Editing a minibinder against a Calditrichota CBS domain-containing protein

The starting design is a 64-residue minibinder that lays two helices against a CBS domain-containing protein from Calditrichota. All structures and binding outcomes here are computed, not measured.

Target: MDSEKLRAPIHSLNPPTPICVNQEEKLKEVIKTMKDHHIGCVCVVDGQNKLQGIFSERDVLTRVVNKKLDTENTPVKEVMTPDPEYLFYDDEIAFALNRMHVGGFRHIPLLDLEGKPRGIISIKDIISYLIKHLKQTN

Starting design: HEEEIRRMAEEIAEIFMEVIEEFERRSGGGRRSRRERREFNEEQMRYWRRESLRALREAFEEEQ

Backbone model:
């Protein structure tokens, strides 16, 4: 059983640098940023670059489009997921999987010791990691 | 190709469930009945199989 591959540290996933937006930024601009960078999730930060929340494509569908919000005048902090679960680069991938499972969410930001986002991982990243390692055994 | 994708998705889901069950054991396991635990695990296995299939199909579609 290859579950031991998930005991590796999170940095083994080569997590991408997160795209960050300020919590006061308007939804229209935040959504444009997500489209322009082809990303499914952004980290929402304050003026000191400290993590305040996350905002995902799922949030766009469920909290913005379905609610018909005024995207030009609504700041992202009003619809983001505040105070998200977070981890560090040295935490086990398995721990991230369990947190996503228990909490029912699909992304976890990775913070440094100052609370600033350094990375972000998703269920898809973990699956991709396993796909790569399953192919290596044959 | 579809058979291989389904096989990999099953293997990934089994790996995920093994990890999740290990964390449940470390946290004291709870006091669910054997039937409730089996039903919960079956539901979670279906969930992770579906998620793995989605990811696998996306990975292979770029190589049409």
């Amino acid at each position: 059983m290859d579950s031991e591959k998930l005991r590796a540290p999170i940095h083994s996933l080569n997590p991408p640098t997160p795209i960050c937006v300020n919590q006061e930024e308007k939804l229209k601009e935040v959504i444009k940023t997500m489209k322009d960078h082809h990303i499914g999730c952004v980290c929402v930060v304050d003026g000191q670059n400290k993590l305040q929340g996350i905002f995902s494509e799922r949030d766009v569908l469920t909290r913005v489009v379905n609610k018909k919000l005024d995207t030009e005048n609504t700041p992202v902090k009003e619809v983001m997921t505040p105070d998200p679960e977070y981890l560090f680069y040295d935490d086990e991938i398995a721990f991230a999987l369990n947190r996503m499972h228990v909490g029912g969410f699909r992304h976890i930001p990775l913070l440094d010791l100052e609370g600033k986002p350094r990375g972000i991982i998703s269920i898809k990243d973990i699956i991709s990691y396993l796909i790569k390692h399953l192919k290596q055994t044959n | 190709h579809e058979e291989e994708i389904r096989r990999m998705a099953e293997e990934i889901a089994e790996i995920f469930m093994e990890v999740i069950e290990e964390f449940e054991r470390r946290s004291g396991g709870g006091r669910r009945s054997r039937r409730e635990r089996r039903e919960f695990n079956e539901e979670q296995m279906r969930y992770w199989r579906r998620e793995s299939l989605r990811a696998l199909r996306e990975a292979f579609e770029e190589e049409q």

The binder's first helix sets Ile12, Ile15, Phe16, Val19 and Phe23 on a largely nonpolar target surface that includes Leu6, Ala94, Leu97, Ile127 and Leu130. Its second helix reaches the target's His101, Arg106 and Lys124. Each variant edits the working design, meaning the best so far, and is compared with it.

Variant 1. Problem: What happens when the binder's Ile12, in the first helix, is changed to Met? Solution: Computed binding goes down. Ile12 rests against the target's Ile127, Leu130 and Leu134, whereas the Met variant cannot be placed reliably. A compact, branched side chain may suit this patch better than a long, flexible one. Ile12 stays.

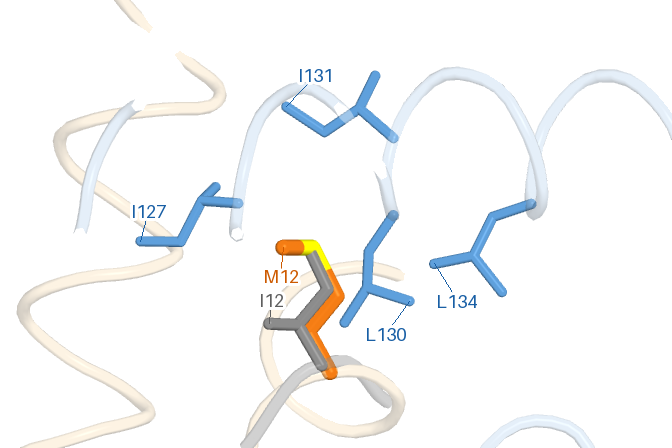
Ile12 to Met beside target Ile127, Leu130, Ile131 and Leu134, with the old side chain gray, the new one orange and target residues blue, as in every close-up. Dashes in these pictures mark polar contacts in a single prediction; some don't hold up in repeat predictions, and the text doesn't count them.

Variant 2. Problem: How does the binder fare with Gln44 to Tyr, Trp48 to Met and Ser52 to Met, all in the second helix? Solution: The modelled interaction is about as strong as before. Tyr44 lies against target Met100 and His101 but lacks Gln44's hydrogen bond to His101, which now bonds to binder Asn41. Met48 keeps only Ile123 of Trp48's target partners, losing Leu97 and His101. Met52 settles on target Ile127, which Ser52 only grazes, while binder Glu51 loses its salt bridge to target Arg106. Gains and losses may cancel, and no edit is kept.

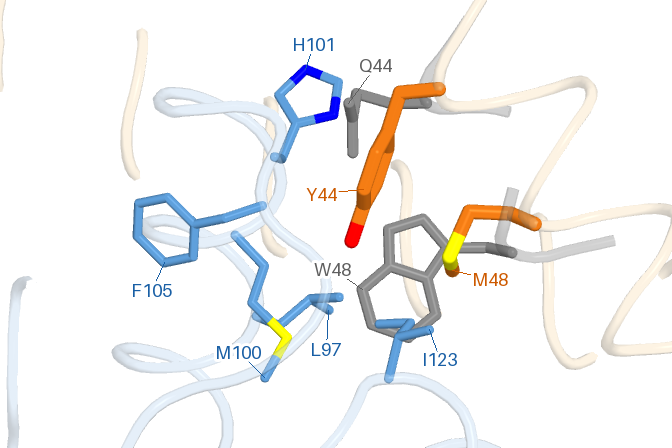
Gln44 to Tyr and Trp48 to Met near target Leu97, Met100, His101, Phe105 and Ile123, with the old binder laid onto the new pose.

Variant 3. Problem: What comes of Glu11 to Ile, Glu18 to Ala and Phe23 to Leu in the first helix? Solution: This is a far poorer predicted binder. In the working design, Glu11 touches target Leu134, Glu18 hydrogen-bonds to target Ser3, and Phe23 covers target Ala94, Phe95 and Asn98. The variant has no dependable pose. It gives up both a hydrogen-bonding group and an aromatic ring, but the loss cannot be assigned to one edit. All are discarded.

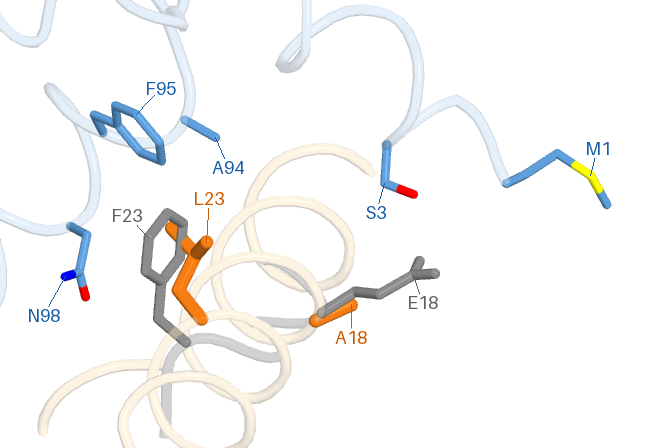
Phe23 to Leu and Glu18 to Ala, with target Met1, Ser3, Ala94, Phe95 and Asn98.

Variant 4. Problem: What is the effect of Ala55 to Ile in the second helix? Solution: Computed binding holds roughly steady. Ala55 touches target Ile127, and the larger Ile also reaches target Lys124 and Ile131. There seems to be room here, but filling it brings no clear benefit, so Ala55 remains.

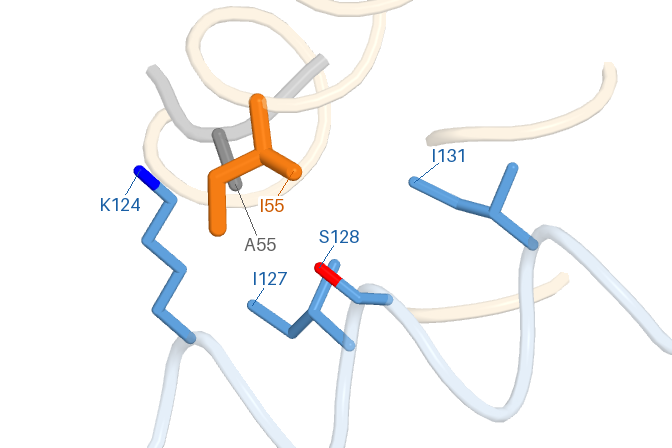
Ala55 to Ile, with target Lys124, Ile127, Ser128 and Ile131.

Variant 5. Problem: How does Glu14 to Ala, in the first helix, affect the complex? Solution: Predicted stability is essentially unchanged. Glu14 only brushes target Met1, and Ala makes no lasting contact, so there is probably little to lose. The edit is not adopted.

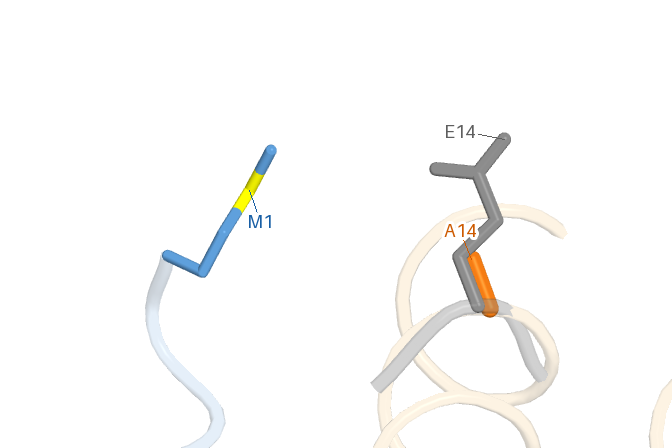
Glu14 to Ala beside target Met1.

Variant 6. Problem: What does Glu62 to Arg do near the end of the second helix? Solution: The variant is neither a better nor a poorer predicted binder. Glu62 has no persistent target partner, while Arg comes near the target's Lys124, which is also positive. Water may soften the repulsion at this peripheral spot. Glu62 stays.

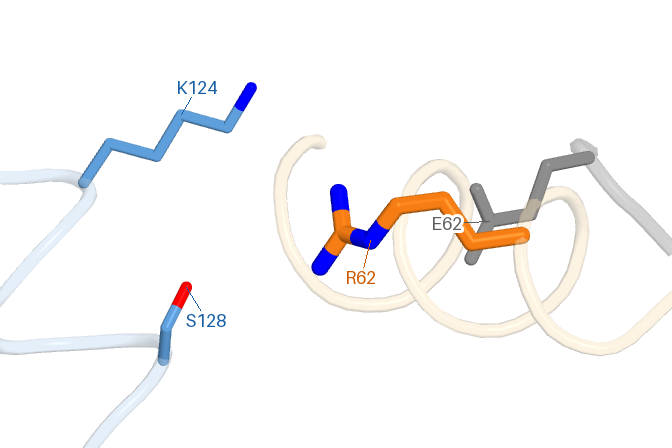
Glu62 to Arg, with target Lys124 and Ser128.

Variant 7. Problem: What happens with Phe23 to Leu on its own? Solution: The edit is predicted to destabilize the complex. Phe23 spans target Ala94, Phe95 and Asn98, and with Leu the binder's placement becomes uncertain. Leu is nonpolar too, but probably cannot replace the ring's broad, flat face. The drop is smaller than in variant 3, suggesting that one or both of the other edits add to the loss there. Phe23 is retained.

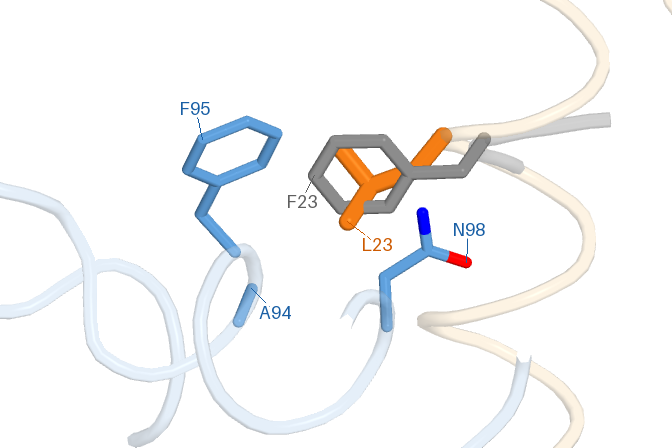
Phe23 to Leu, with target Ala94, Phe95 and Asn98.

Variant 8. Problem: How does the design respond to Ile20 to Tyr in the first helix? Solution: The modelled interaction gets weaker. Ile20 sits against target His101, and the Tyr variant yields no trustworthy pose. The larger ring may crowd this part of the interface. The working design keeps Ile20.

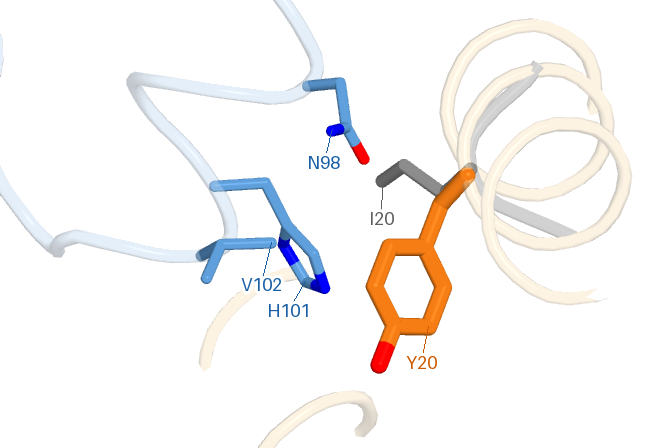
Ile20 to Tyr, with target Asn98, His101 and Val102.

Variant 9. Problem: What follows from Phe23 to Ile? Solution: Computed binding goes down. Phe23's fit against target Ala94, Phe95 and Asn98 again gives way to an uncertain placement. Since Ile and Leu both fall short, this patch appears to need the ring's size or shape as well as its nonpolar character. The edit is dropped.

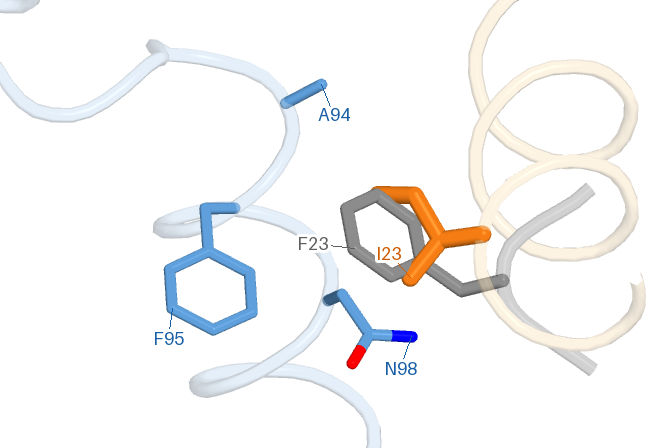
Phe23 to Ile, with target Ala94, Phe95 and Asn98.

Variant 10. Problem: What is the result of Glu51 to Asp in the second helix? Solution: The modelled interaction gets stronger. Both acids form a salt bridge with target Arg106, but Asp is one carbon shorter, and the surrounding contacts shift. Binder Ile20 gains target Leu97 and Asn98, and binder Asn41 replaces Gln44 in hydrogen-bonding to target His101. Binder Trp48 loses target Leu97 and Ile123. The shorter bridge may seat the helices more favorably. Asp51 enters the working design.

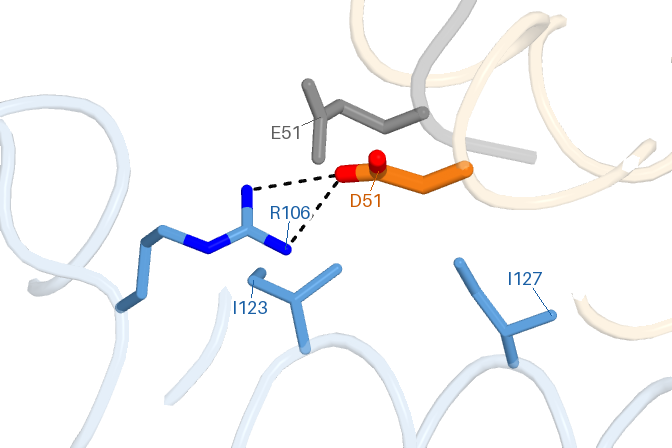
Glu51 to Asp, with target Arg106, Ile123 and Ile127.

Variant 11. Problem: What about Glu63 to Asp, near the binder's C-terminus? Solution: Computed binding stays about level. Either acid pairs with target Lys135, though binder Glu58 loses its salt bridge to target Lys124. A helix end may be flexible enough to accommodate either length. Glu63 remains.

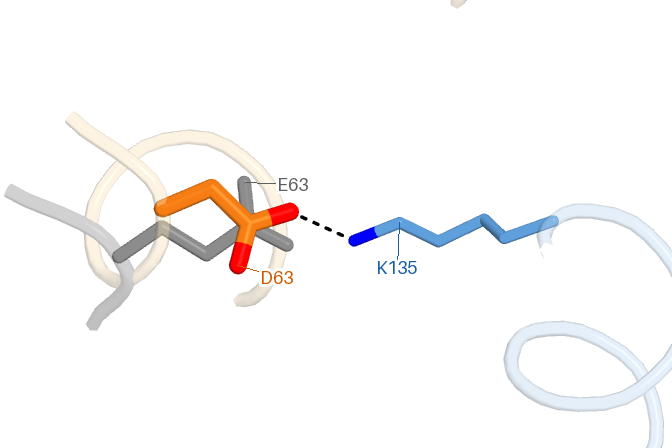
Glu63 to Asp beside target Lys135.

Variant 12. Problem: What does Met8 to Arg do early in the first helix? Solution: It is predicted to stabilize the complex. In the working design Met8 leans on target Leu134, whereas Arg hydrogen-bonds to the backbone of target Ile131. Leu134 now meets binder Ile15 in place of Ile12, and binder Glu63 loses its bridge to target Lys135. Arg's long reach and hydrogen-bond donors may suit an available carbonyl near the end of this target helix. Arg8 is carried forward.

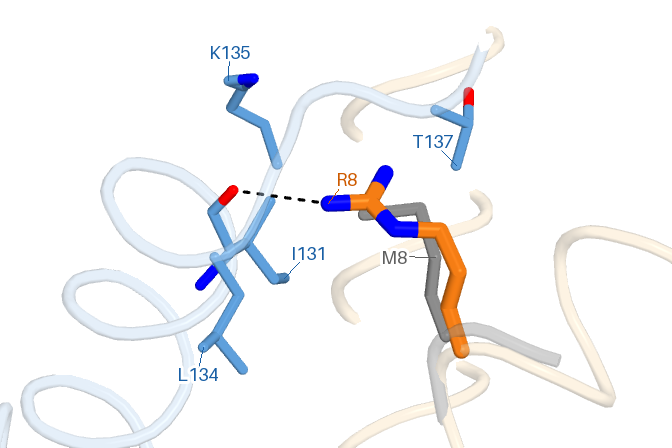
Met8 to Arg, with target Ile131, Leu134, Lys135 and Thr137.

Variant 13. Problem: How does the binder fare with Phe23 to Pro? Solution: Computed binding goes down sharply. The ring that covers target Ala94, Phe95 and Asn98 is gone, and no reliable pose emerges. Pro also lacks the backbone NH that a helix uses for hydrogen bonding, so it probably distorts the first helix as well. Phe23 stays.

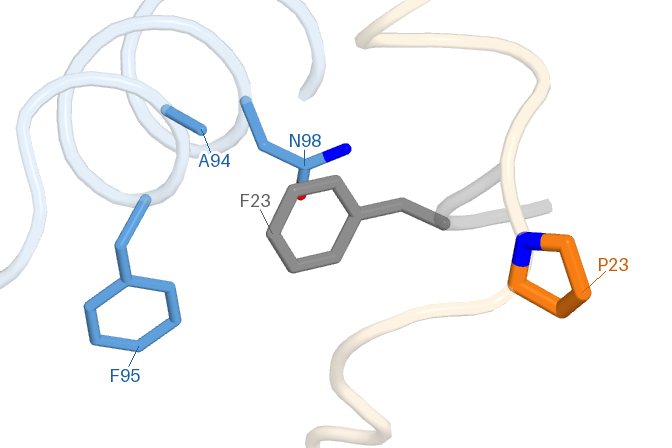
Phe23 to Pro, with target Ala94, Phe95 and Asn98.

Variant 14. Problem: What comes of Glu11 to Arg in the first helix, with Phe40 to Lys and Ser52 to Ala in the second? Solution: The variant is a better predicted binder. Glu11 touches target Leu134 but lies near the like-charged target Asp2, with which Arg11 forms a salt bridge. Lys40 keeps Phe40's contact with target His101 and adds hydrogen bonds to the backbone of His101 and Val102. Ala52, like Ser, hardly reaches target Ile127. Binder Gln44 regains its bond to His101, binder Trp48 trades His101 for target Leu97, and binder Glu18 leaves target Ser3. The new polar pairings plausibly help, but no edit is tested alone. All three are kept.

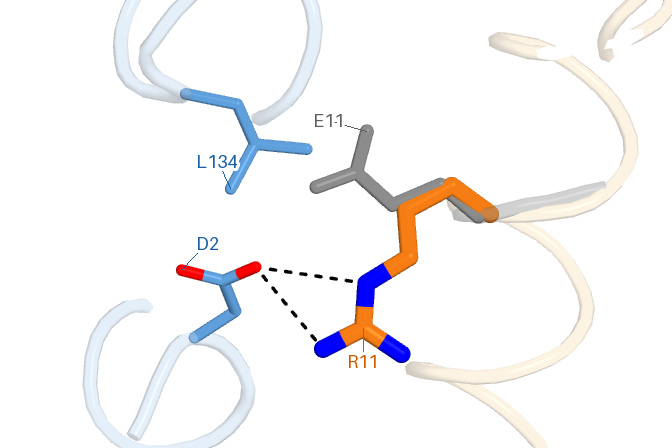
Glu11 to Arg, with target Asp2 and Leu134.

Variant 15. Problem: What is the effect of Asp51 to Glu in the current working design? Solution: The modelled interaction gets much weaker. The salt bridge to target Arg106 survives, but binder Ile20 loses target Leu97 and Asn98, and binder Lys40 loses its bond to the target's His101 backbone. Binder Arg54 also approaches Arg106, a like charge. New contacts from binder Trp48 to target His101 and binder Ala55 to target Ile127 evidently do not compensate. As in variant 10, the acid's length seems to set how the binder sits. Asp51 is retained.

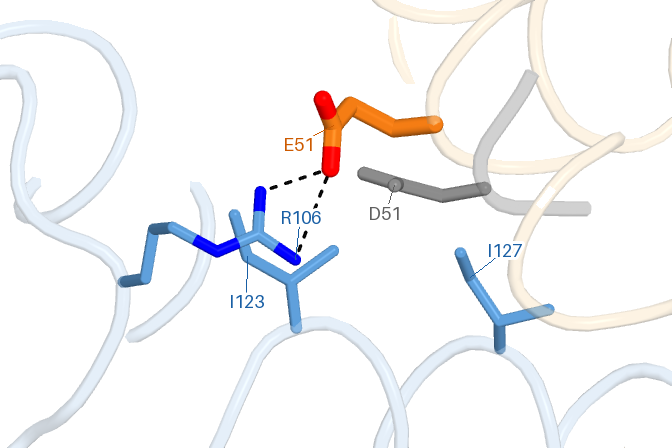
Asp51 to Glu, with target Arg106, Ile123 and Ile127.

Variant 16. Problem: What happens with Ile15 to Val in the first helix? Solution: Computed binding barely moves. The smaller Val keeps Ile15's contacts with target Asp2, Ser3 and Leu130 and gives up Leu134, which apparently matters little here. Ile15 stays.

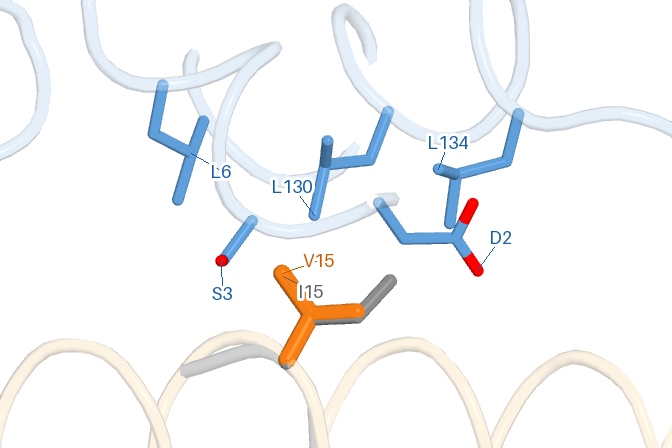
Ile15 to Val, with target Asp2, Ser3, Leu6, Leu130 and Leu134.

The best design overall is variant 14, a far better predicted binder than the start, with a confidently modelled interface. It carries Met8 to Arg, Glu11 to Arg, Phe40 to Lys, Glu51 to Asp and Ser52 to Ala, although Arg8's backbone bond is not among its final contacts.

Final design: HEEEIRRRAERIAEIFMEVIEEFERRSGGGRRSRRERREKNEEQMRYWRRDALRALREAFEEEQ

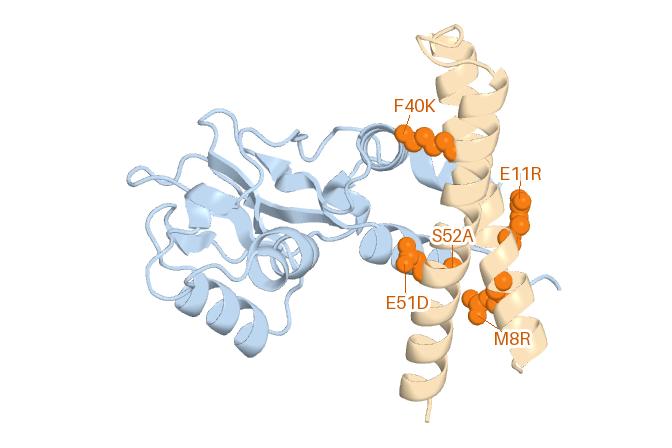
The whole final complex, with the target pale blue, the binder pale orange and side chains that differ from the start shown as orange spheres.

Against this target, the predictions favor a nonpolar stripe on the binder's first helix: Ile12 on target Ile127 and Leu130, Ile or Val at position 15, Ile20 by target Leu97, Asn98 and His101, and an aromatic Phe23 over target Ala94, Phe95 and Asn98. Binder Phe16 and Val19 complete the stripe, though neither is varied.

Around it, they favor a short acid at binder position 51 facing target Arg106, and Arg at position 8. Arg11 facing target Asp2 and Lys40 reaching the target's His101 and Val102 backbone are supported only as a set with Ala52. The edits tried at binder positions 14, 55, 62 and 63 make little predicted difference. The predictions argue against Met at binder position 12, Tyr at 20, Glu at 51, and Leu, Ile or especially Pro at 23.